# Side-chain swaps in an antibody Fv against a DUF7417 domain protein

The target is a DUF7417 domain-containing protein from unclassified Caudoviricetes.

Target sequence (residues cited without prefix): MSDVVDKIIAFENDELGDDETIALFQELIDSGQVWHMQGAYGRSAVRLANAGLCTLPEPYRAVSVAARG

Starting Fv (heavy chain H:, light chain L:, each numbered sequentially): VH: QVQLKQSDAELVKPGASVKISCKASGYTFTVNYVHWVKQKPEQGLDWIGYILSDGSLIKYNEKFKDKVTLTADKSSSTASMHLNSLTSEDSAVYFCKRFDSGQVYWGQGTTLTVSS VL: DILMTQSHKFMSTSVGDRVSITCKASQDVDFFLAWYQQKPGRSPKVLIYSASIRQTGVPDRFTGSGSGTDFTLTISNVQSEDLTDYFCQQNDEEPLTFGVGTKLELK

Predicted complex (target, then binder):
Amino acid sequence: MSDVVDKIIAFENDELGDDETIALFQELIDSGQVWHMQGAYGRSAVRLANAGLCTLPEPYRAVSVAARG
Amino acid sequence: QVQLKQSDAELVKPGASVKISCKASGYTFTVNYVHWVKQKPEQGLDWIGYILSDGSLIKYNEKFKDKVTLTADKSSSTASMHLNSLTSEDSAVYFCKRFDSGQVYWGQGTTLTVSS
Amino acid sequence: DILMTQSHKFMSTSVGDRVSITCKASQDVDFFLAWYQQKPGRSPKVLIYSASIRQTGVPDRFTGSGSGTDFTLTISNVQSEDLTDYFCQQNDEEPLTFGVGTKLELK
Repeated sequence: MSDVVDKIIAFENDELGDDETIALFQELIDSGQVWHMQGAYGRSAVRLANAGLCTLPEPYRAVSVAARG
Repeated sequence: QVQLKQSDAELVKPGASVKISCKASGYTFTVNYVHWVKQKPEQGLDWIGYILSDGSLIKYNEKFKDKVTLTADKSSSTASMHLNSLTSEDSAVYFCKRFDSGQVYWGQGTTLTVSS
Repeated sequence: DILMTQSHKFMSTSVGDRVSITCKASQDVDFFLAWYQQKPGRSPKVLIYSASIRQTGVPDRFTGSGSGTDFTLTISNVQSEDLTDYFCQQNDEEPLTFGVGTKLELK
């Protein structure tokens, strides 16, 4: 729980490694929080999911496909 | 279930300061963003900024940075907004908002009236 | 700042009708767009987020569509409780910004 705050701060400071970034975004995806933060977070979640590194639940997968403008 | 209870309506004179609080109850252990929003009568909404509920990260809309100070007290589950140097332009309803456990929760709003 | 424009401040409709409320962003916000309903004297209630995802508990008659700059909230089979205010909000970039709203009124 408190790890999420520390990870967000580290992510914004460019201090997370790749595995920790994937874990952070999977946590934010699972809670749904990622869609209610600024768009950079949602875009990173989509990018990681498209790379097969994170999993999006339905219906969020439909949103990510529709919004690739 | 999370509930957000805001402090009571305020009637104040120009030049004063005021503190509006937002207390969470039914809170889960998830640290969340507490957003503040201003709504003037017959006008749209303005995003003031947010604070993480443990106080560790704060962001302001630039147009409010000299008017507003956000704080949070983790031990009491309370976020607060301090407004300084009040003018009639600050008369509005102020809301706190957070996302928790798949839901968006809003406080009931706090009406601030600045009148000479 | 991203300007959110709702071109109609008022729209008249009848119970049972289909109505569409539009919102235009001054720049591309991808899908980071929410729709809110607000009844007089009440807090806003989220209907749609991420342009098209209906919040749990919101009736199926509310549908969000669009991406980029042009977004639509469609209400099918309008009910009397739907005759209230609707506004969009983008969450792509800070500062987060809102449309000024569209009020649905009984015709």

Nothing here is measured: all structures and effects on binding are model predictions.

## 1. L:S52L, L:D92S

In the starting design, the first template, L:S52 in CDR-L2 grazes V63, while L:D92 in CDR-L3 forms a salt bridge with R43 and a backbone hydrogen bond with G39. The mutant's predicted affinity is lower than the template's. Leucine only brushes A66, and serine keeps the G39 bond but offers R43 a neutral hydrogen bond. The lost charge pairing is a plausible cost.

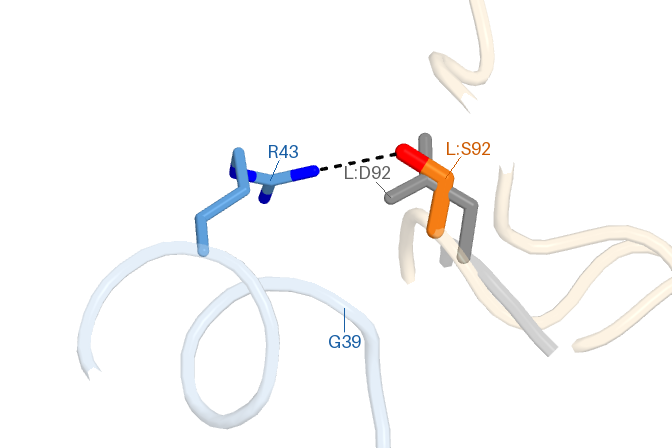
L:D92S beside G39 and R43, with the old side chain gray, the new one orange and target residues blue. Here and below, any dashes link polar atoms that lie close in one sampled model; the text counts only contacts that most of the models share.

## 2. H:L52F, H:L57K

In CDR-H2, H:L52 rests on V5 and H:L57 has no lasting target contact. Predicted binding is tighter, and this mutant becomes the template. Phenylalanine spans V5 and I9, and lysine pairs with E12. The pair appears to suit a helix face that offers hydrophobic side chains next to an acid.

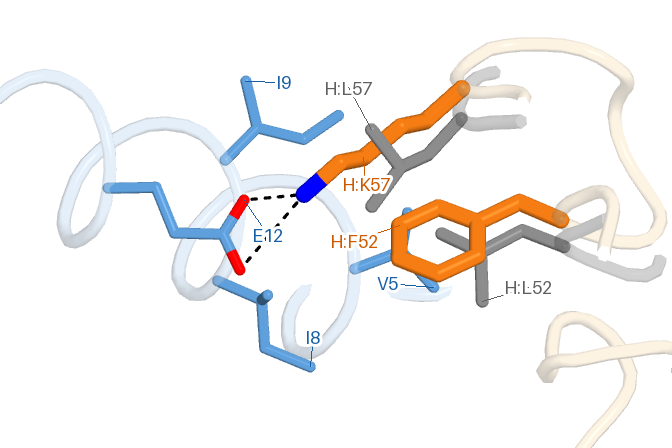
H:L52F and H:L57K with V5, I8, I9 and E12.

## 3. H:N32R, H:F99Q, L:S50T, L:N91K

H:N32 in CDR-H1 hydrogen-bonds to Q33, and H:F99 in CDR-H3 lies against S31, G32, Q33 and H36. L:S50 skims W35 and V63, while L:N91 bonds to the backbone of W35, M37 and G39. With these swaps, predicted affinity falls sharply. No reliable pose emerges, so the responsible swap is unknown.

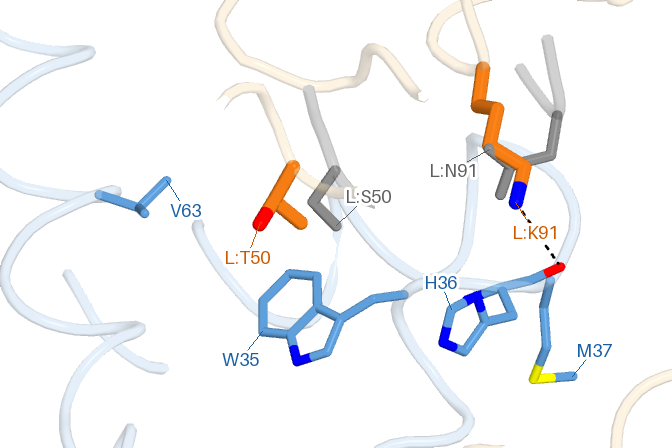
L:N91K and L:S50T with W35, H36, M37 and V63.

## 4. H:F99M, H:G102L, L:F31Y, L:F32L

H:F99 sits on H36 and its neighbors, and H:G102 grazes S31. In CDR-L1, L:F31 contacts W35, V63 and A67, and L:F32 covers G39, G42 and R43. The mutant's modelled affinity is far below the template's, and its placement is uncertain. Flat rings may fit these glycine-containing surfaces better than aliphatic chains do.

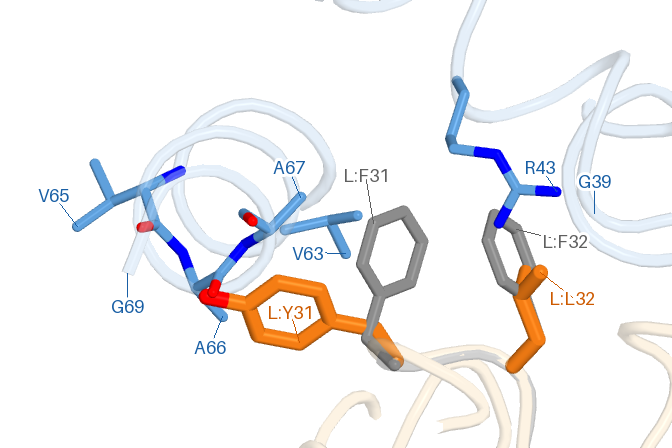
L:F31Y and L:F32L, laid onto the template's pose, near G39, R43, V63 and A67.

## 5. H:G102A

H:G102 in CDR-H3 makes only light contact with S31. Binding is predicted to be about on par with the template, which is retained. Alanine brushes S31 and G32, and H:S101 gains a backbone hydrogen bond with S31. The methyl seems tolerated without adding useful packing.

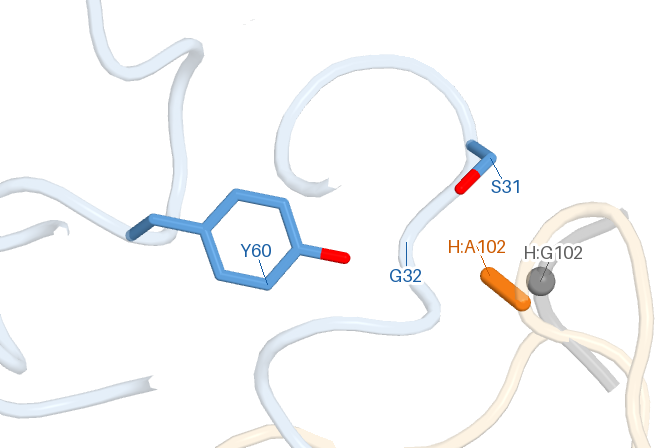
H:G102A with S31, G32 and Y60.

## 6. H:F99Y, L:N91S

H:F99 lies across S31, G32, Q33 and H36, and L:N91 bonds to the backbone of W35, M37 and G39. With both swaps, predicted affinity drops steeply. Tyrosine retains most of the packing and bonds to the S31 backbone, whereas serine keeps only the G39 bond. Serine is probably too short to replace the amide, though the swaps are not separated.

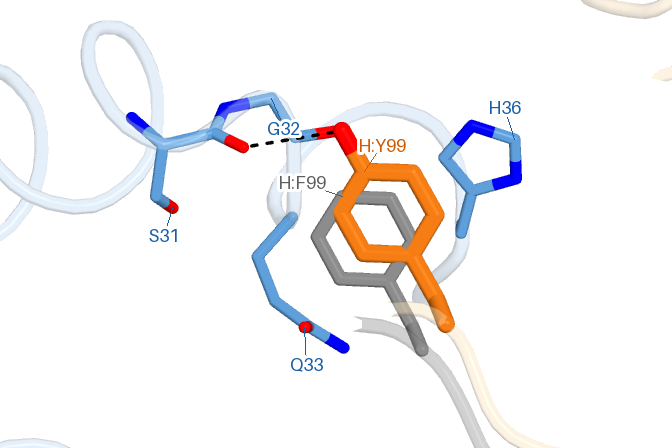
H:F99Y with S31, G32, Q33 and H36.

## 7. L:D92T, L:E94S

In CDR-L3, L:D92 engages G39 and R43, and L:E94 lies against Q38 and hydrogen-bonds to it. The mutant's computed affinity is much lower than the template's. Its pose is unresolved, but removing the acid that pairs with R43 may contribute, as in mutant 1.

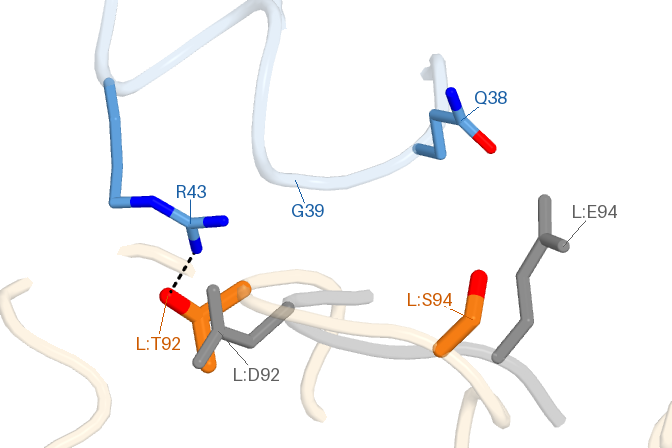
L:D92T and L:E94S with Q38, G39 and R43.

## 8. H:K57V

H:K57 forms the salt bridge with E12. Predicted binding is looser than the template's. Valine merely brushes I9 and has no charge to offer E12. This lone swap suggests that the lysine supplies at least part of the gain in mutant 2.

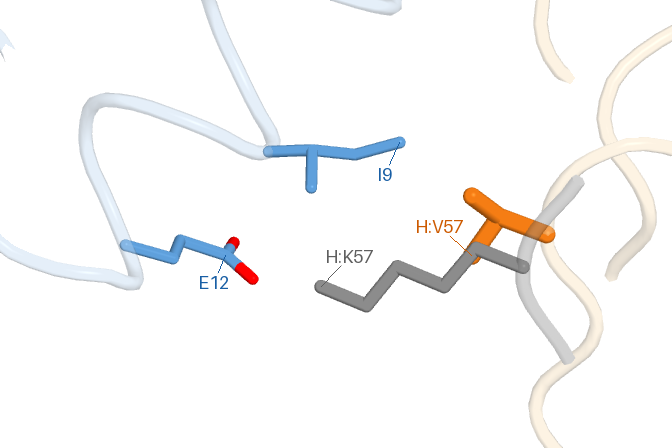
H:K57V with I9 and E12.

## 9. H:Y33M, H:K57N, L:N91F, L:E94F

H:Y33 in CDR-H1 contacts M37, H:K57 pairs with E12, L:N91 bonds to the target backbone, and L:E94 bonds to Q38. With these swaps, modelled affinity falls a long way. H:M33 and L:F94 still meet M37 and Q38, but the E12 salt bridge and the bonds to W35 and M37 vanish, and L:Y49 leaves W35 and Y60. Added hydrophobic bulk apparently cannot replace the polar anchors.

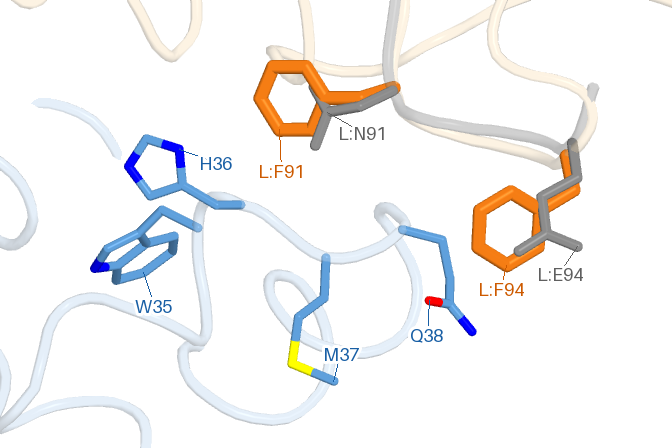
L:N91F and L:E94F with W35, H36, M37 and Q38.

## 10. H:N32T, H:S56G, L:S50D, L:D92T

H:N32 bonds to Q33, H:S56 grazes V5 and I9, L:S50 skims W35 and V63, and L:D92 pairs with R43. Predicted affinity is far lower than the template's. There is no trustworthy pose to interpret, although L:D92T is shared with mutant 7.

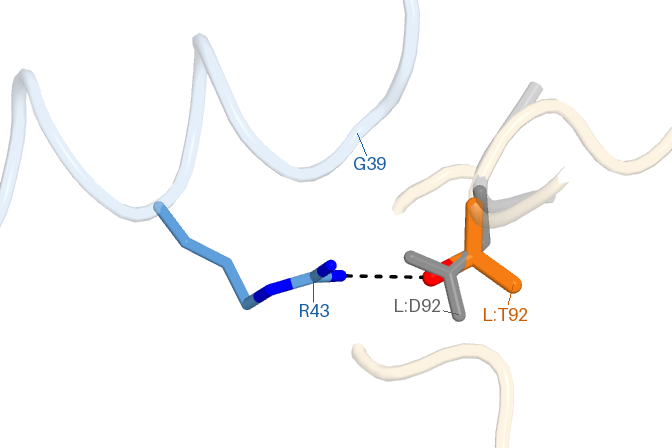
L:D92T with G39 and R43.

## 11. H:D54F, H:F99H, L:F32Q, L:S50L

H:D54 lightly touches V5, and L:S50 lightly touches W35 and V63. H:F99 covers the surface around G32 and H36, and L:F32 the one around G39 and R43. Binding is predicted to be much looser. Leucine gains packing against W35, Y60 and V63, but H:F54 finds no partner, histidine retains only H36, and glutamine only bonds to the G39 backbone. L:D30 also loses its salt bridge with R43. Losing both phenylalanine surfaces probably outweighs the gains.

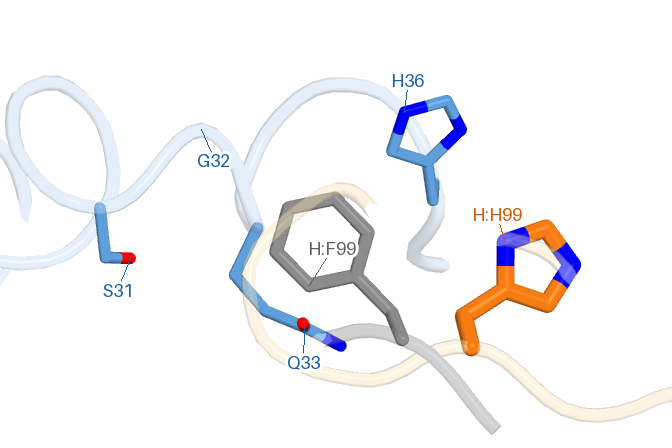
H:F99H with S31, G32, Q33 and H36.

## 12. L:L96W

L:L96 in CDR-L3 has no persistent target contact. With this swap, predicted affinity rises sharply, and the mutant becomes the template. Tryptophan reaches M37, and L:I53 gains contact with Y60. The large indole likely fills space that leucine leaves empty, while the existing anchors stay in place.

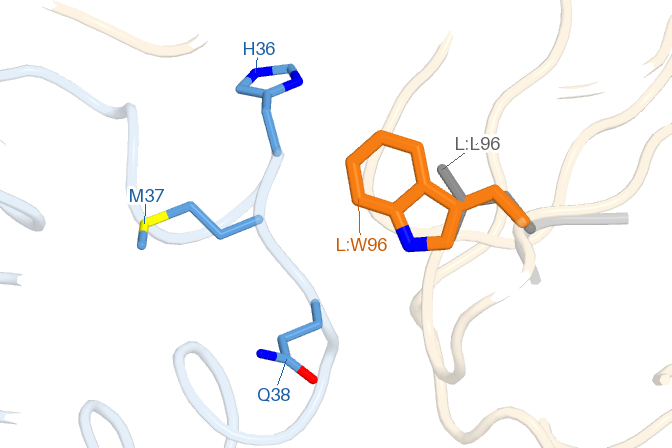
L:L96W with H36, M37 and Q38.

## 13. H:N32H, H:F52I, H:F99S, L:D92A

H:N32 bonds to Q33, H:F52 covers V5 and I9, H:F99 lies over S31, G32, Q33 and H36, and L:D92 pairs with R43. The mutant's computed affinity is far below the template's. The pose shifts: histidine moves to V5, isoleucine keeps only I9, and serine bonds to Q33 and touches H36. R43 loses its salt bridges to both L:D92 and L:D30. The new hydrogen bonds seem a poor exchange for ring packing and charge pairing.

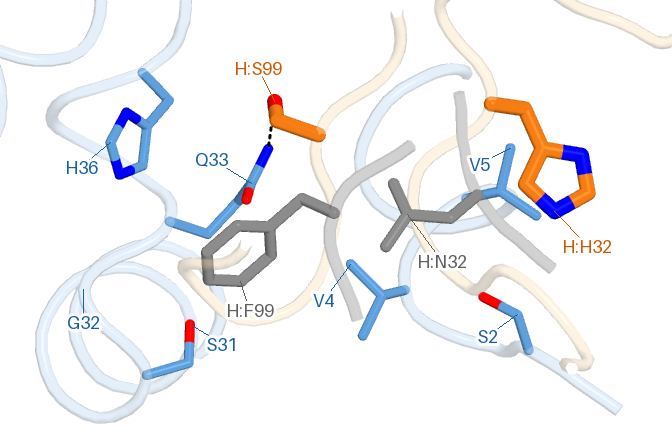
H:F99S and H:N32H with V5, S31, G32, Q33 and H36.

## 14. H:N32R, H:F52Y, H:F99V, L:N91D

H:N32 bonds to Q33, H:F52 rests on V5 and I9, H:F99 lies against H36 and its neighbors, and L:N91 bonds to the target backbone. Predicted binding is far looser, with no dependable pose. One possible cause is that aspartate, unlike asparagine, cannot donate side-chain hydrogen bonds to backbone carbonyls.

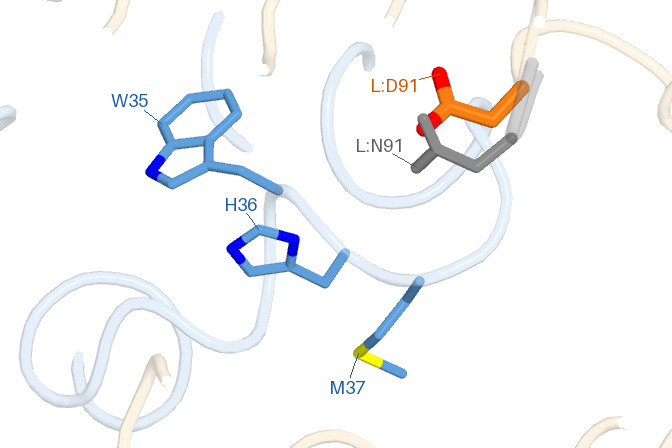
L:N91D with W35, H36 and M37.

## 15. H:F29W, H:F52M, H:D54L, L:F32D

H:F29 grazes D3, H:F52 covers V5 and I9, H:D54 sits near the like-charged D6, and L:F32 covers G39, G42 and R43. With these swaps, modelled affinity falls steeply. Tryptophan and leucine make no lasting contact, and methionine moves to I8. L:D32 pairs with R43, but the bonds from L:N91 to W35 and L:D92 to G39 are lost. Another salt bridge apparently does not offset the disturbed fit.

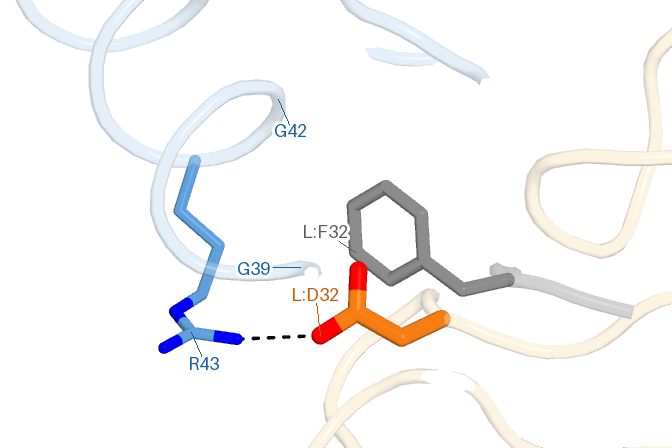
L:F32D with G39, G42 and R43.

## 16. H:S101G

H:S101 in CDR-H3 has no regular target contact. The mutant's predicted affinity is lower than the template's. Glycine brushes S31 and H:G102 bonds to the S31 backbone, while H:F99 leaves S31 and H:F52 trades I9 for I8. These mixed changes do not clearly explain the loss.

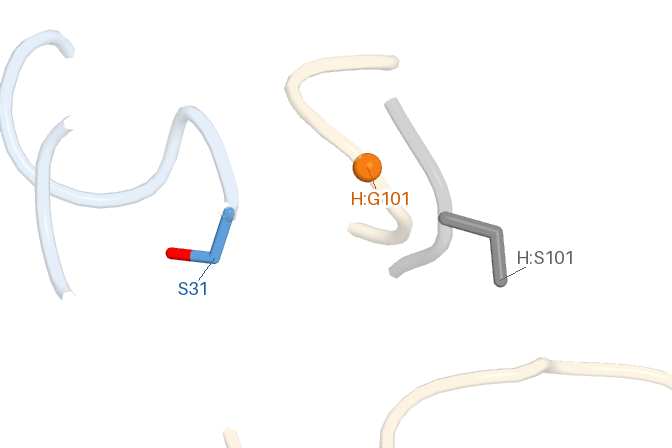
H:S101G beside S31, with the template laid onto the mutant's pose.

## 17. H:S101G, H:V104D, L:Y49E, L:E94Y

H:S101 has no regular contact, H:V104 grazes H36, framework residue L:Y49 lies against W35, H36 and Y60, and L:E94 skims Q38. Predicted binding is tighter, and this mutant becomes the template. L:E49 hydrogen-bonds to H36 and Y60, and L:Y94 lies against Q38, while H:G101 and H:D104 make no steady contact. Because H:S101G alone is unfavorable, the gain probably depends on the other swaps, but none is isolated.

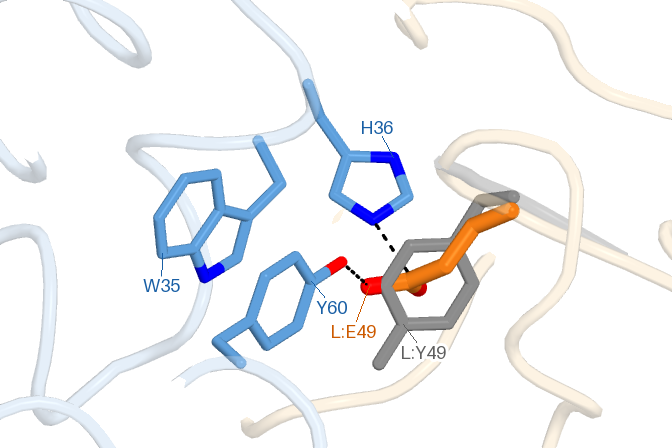
L:Y49E with W35, H36 and Y60.

## The final design and what the target favors

Mutant 17 is the best design overall, with a confidently modelled interface and far stronger predicted binding than the start. It carries H:L52F, H:L57K, H:S101G, H:V104D, L:Y49E, L:E94Y and L:L96W.

Final sequence: VH: QVQLKQSDAELVKPGASVKISCKASGYTFTVNYVHWVKQKPEQGLDWIGYIFSDGSKIKYNEKFKDKVTLTADKSSSTASMHLNSLTSEDSAVYFCKRFDGGQDYWGQGTTLTVSS VL: DILMTQSHKFMSTSVGDRVSITCKASQDVDFFLAWYQQKPGRSPKVLIESASIRQTGVPDRFTGSGSGTDFTLTISNVQSEDLTDYFCQQNDEYPWTFGVGTKLELK

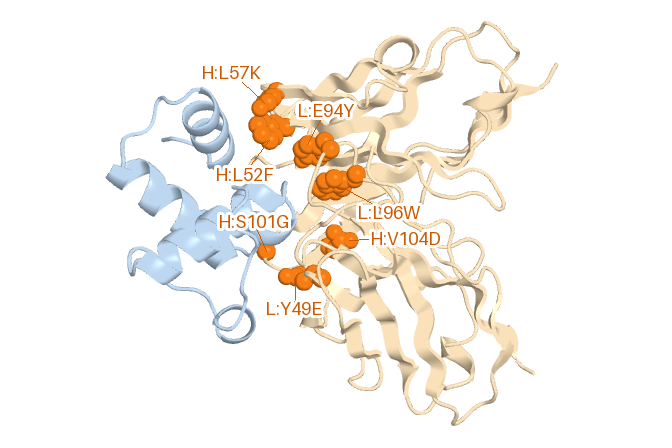
The final complex, with the target pale blue, the binder pale orange and side chains that differ from the start as orange spheres.

The predictions favor aromatic cover on and around the target's W35 to R43 stretch: H:F99 on G32, Q33 and H36, L:F31 on W35 and V63, L:F32 on G39, G42 and R43, and L:W96 near H36 and M37. They also favor an amide at L:N91 for the W35 and M37 backbone, acids at L:D30 and L:D92 for R43, and H:F52 with H:K57 for V5, I9 and E12. L:E49 and L:Y94 suit H36, Y60 and Q38 as part of a combination.

Single swaps give the clearest support for tryptophan at L:96 and lysine at H:57, and argue against H:S101G on its own. Replacing H:F99, L:F32, L:N91 or L:D92 is best avoided: every mutant that does so has weaker predicted binding, although each also carries other swaps.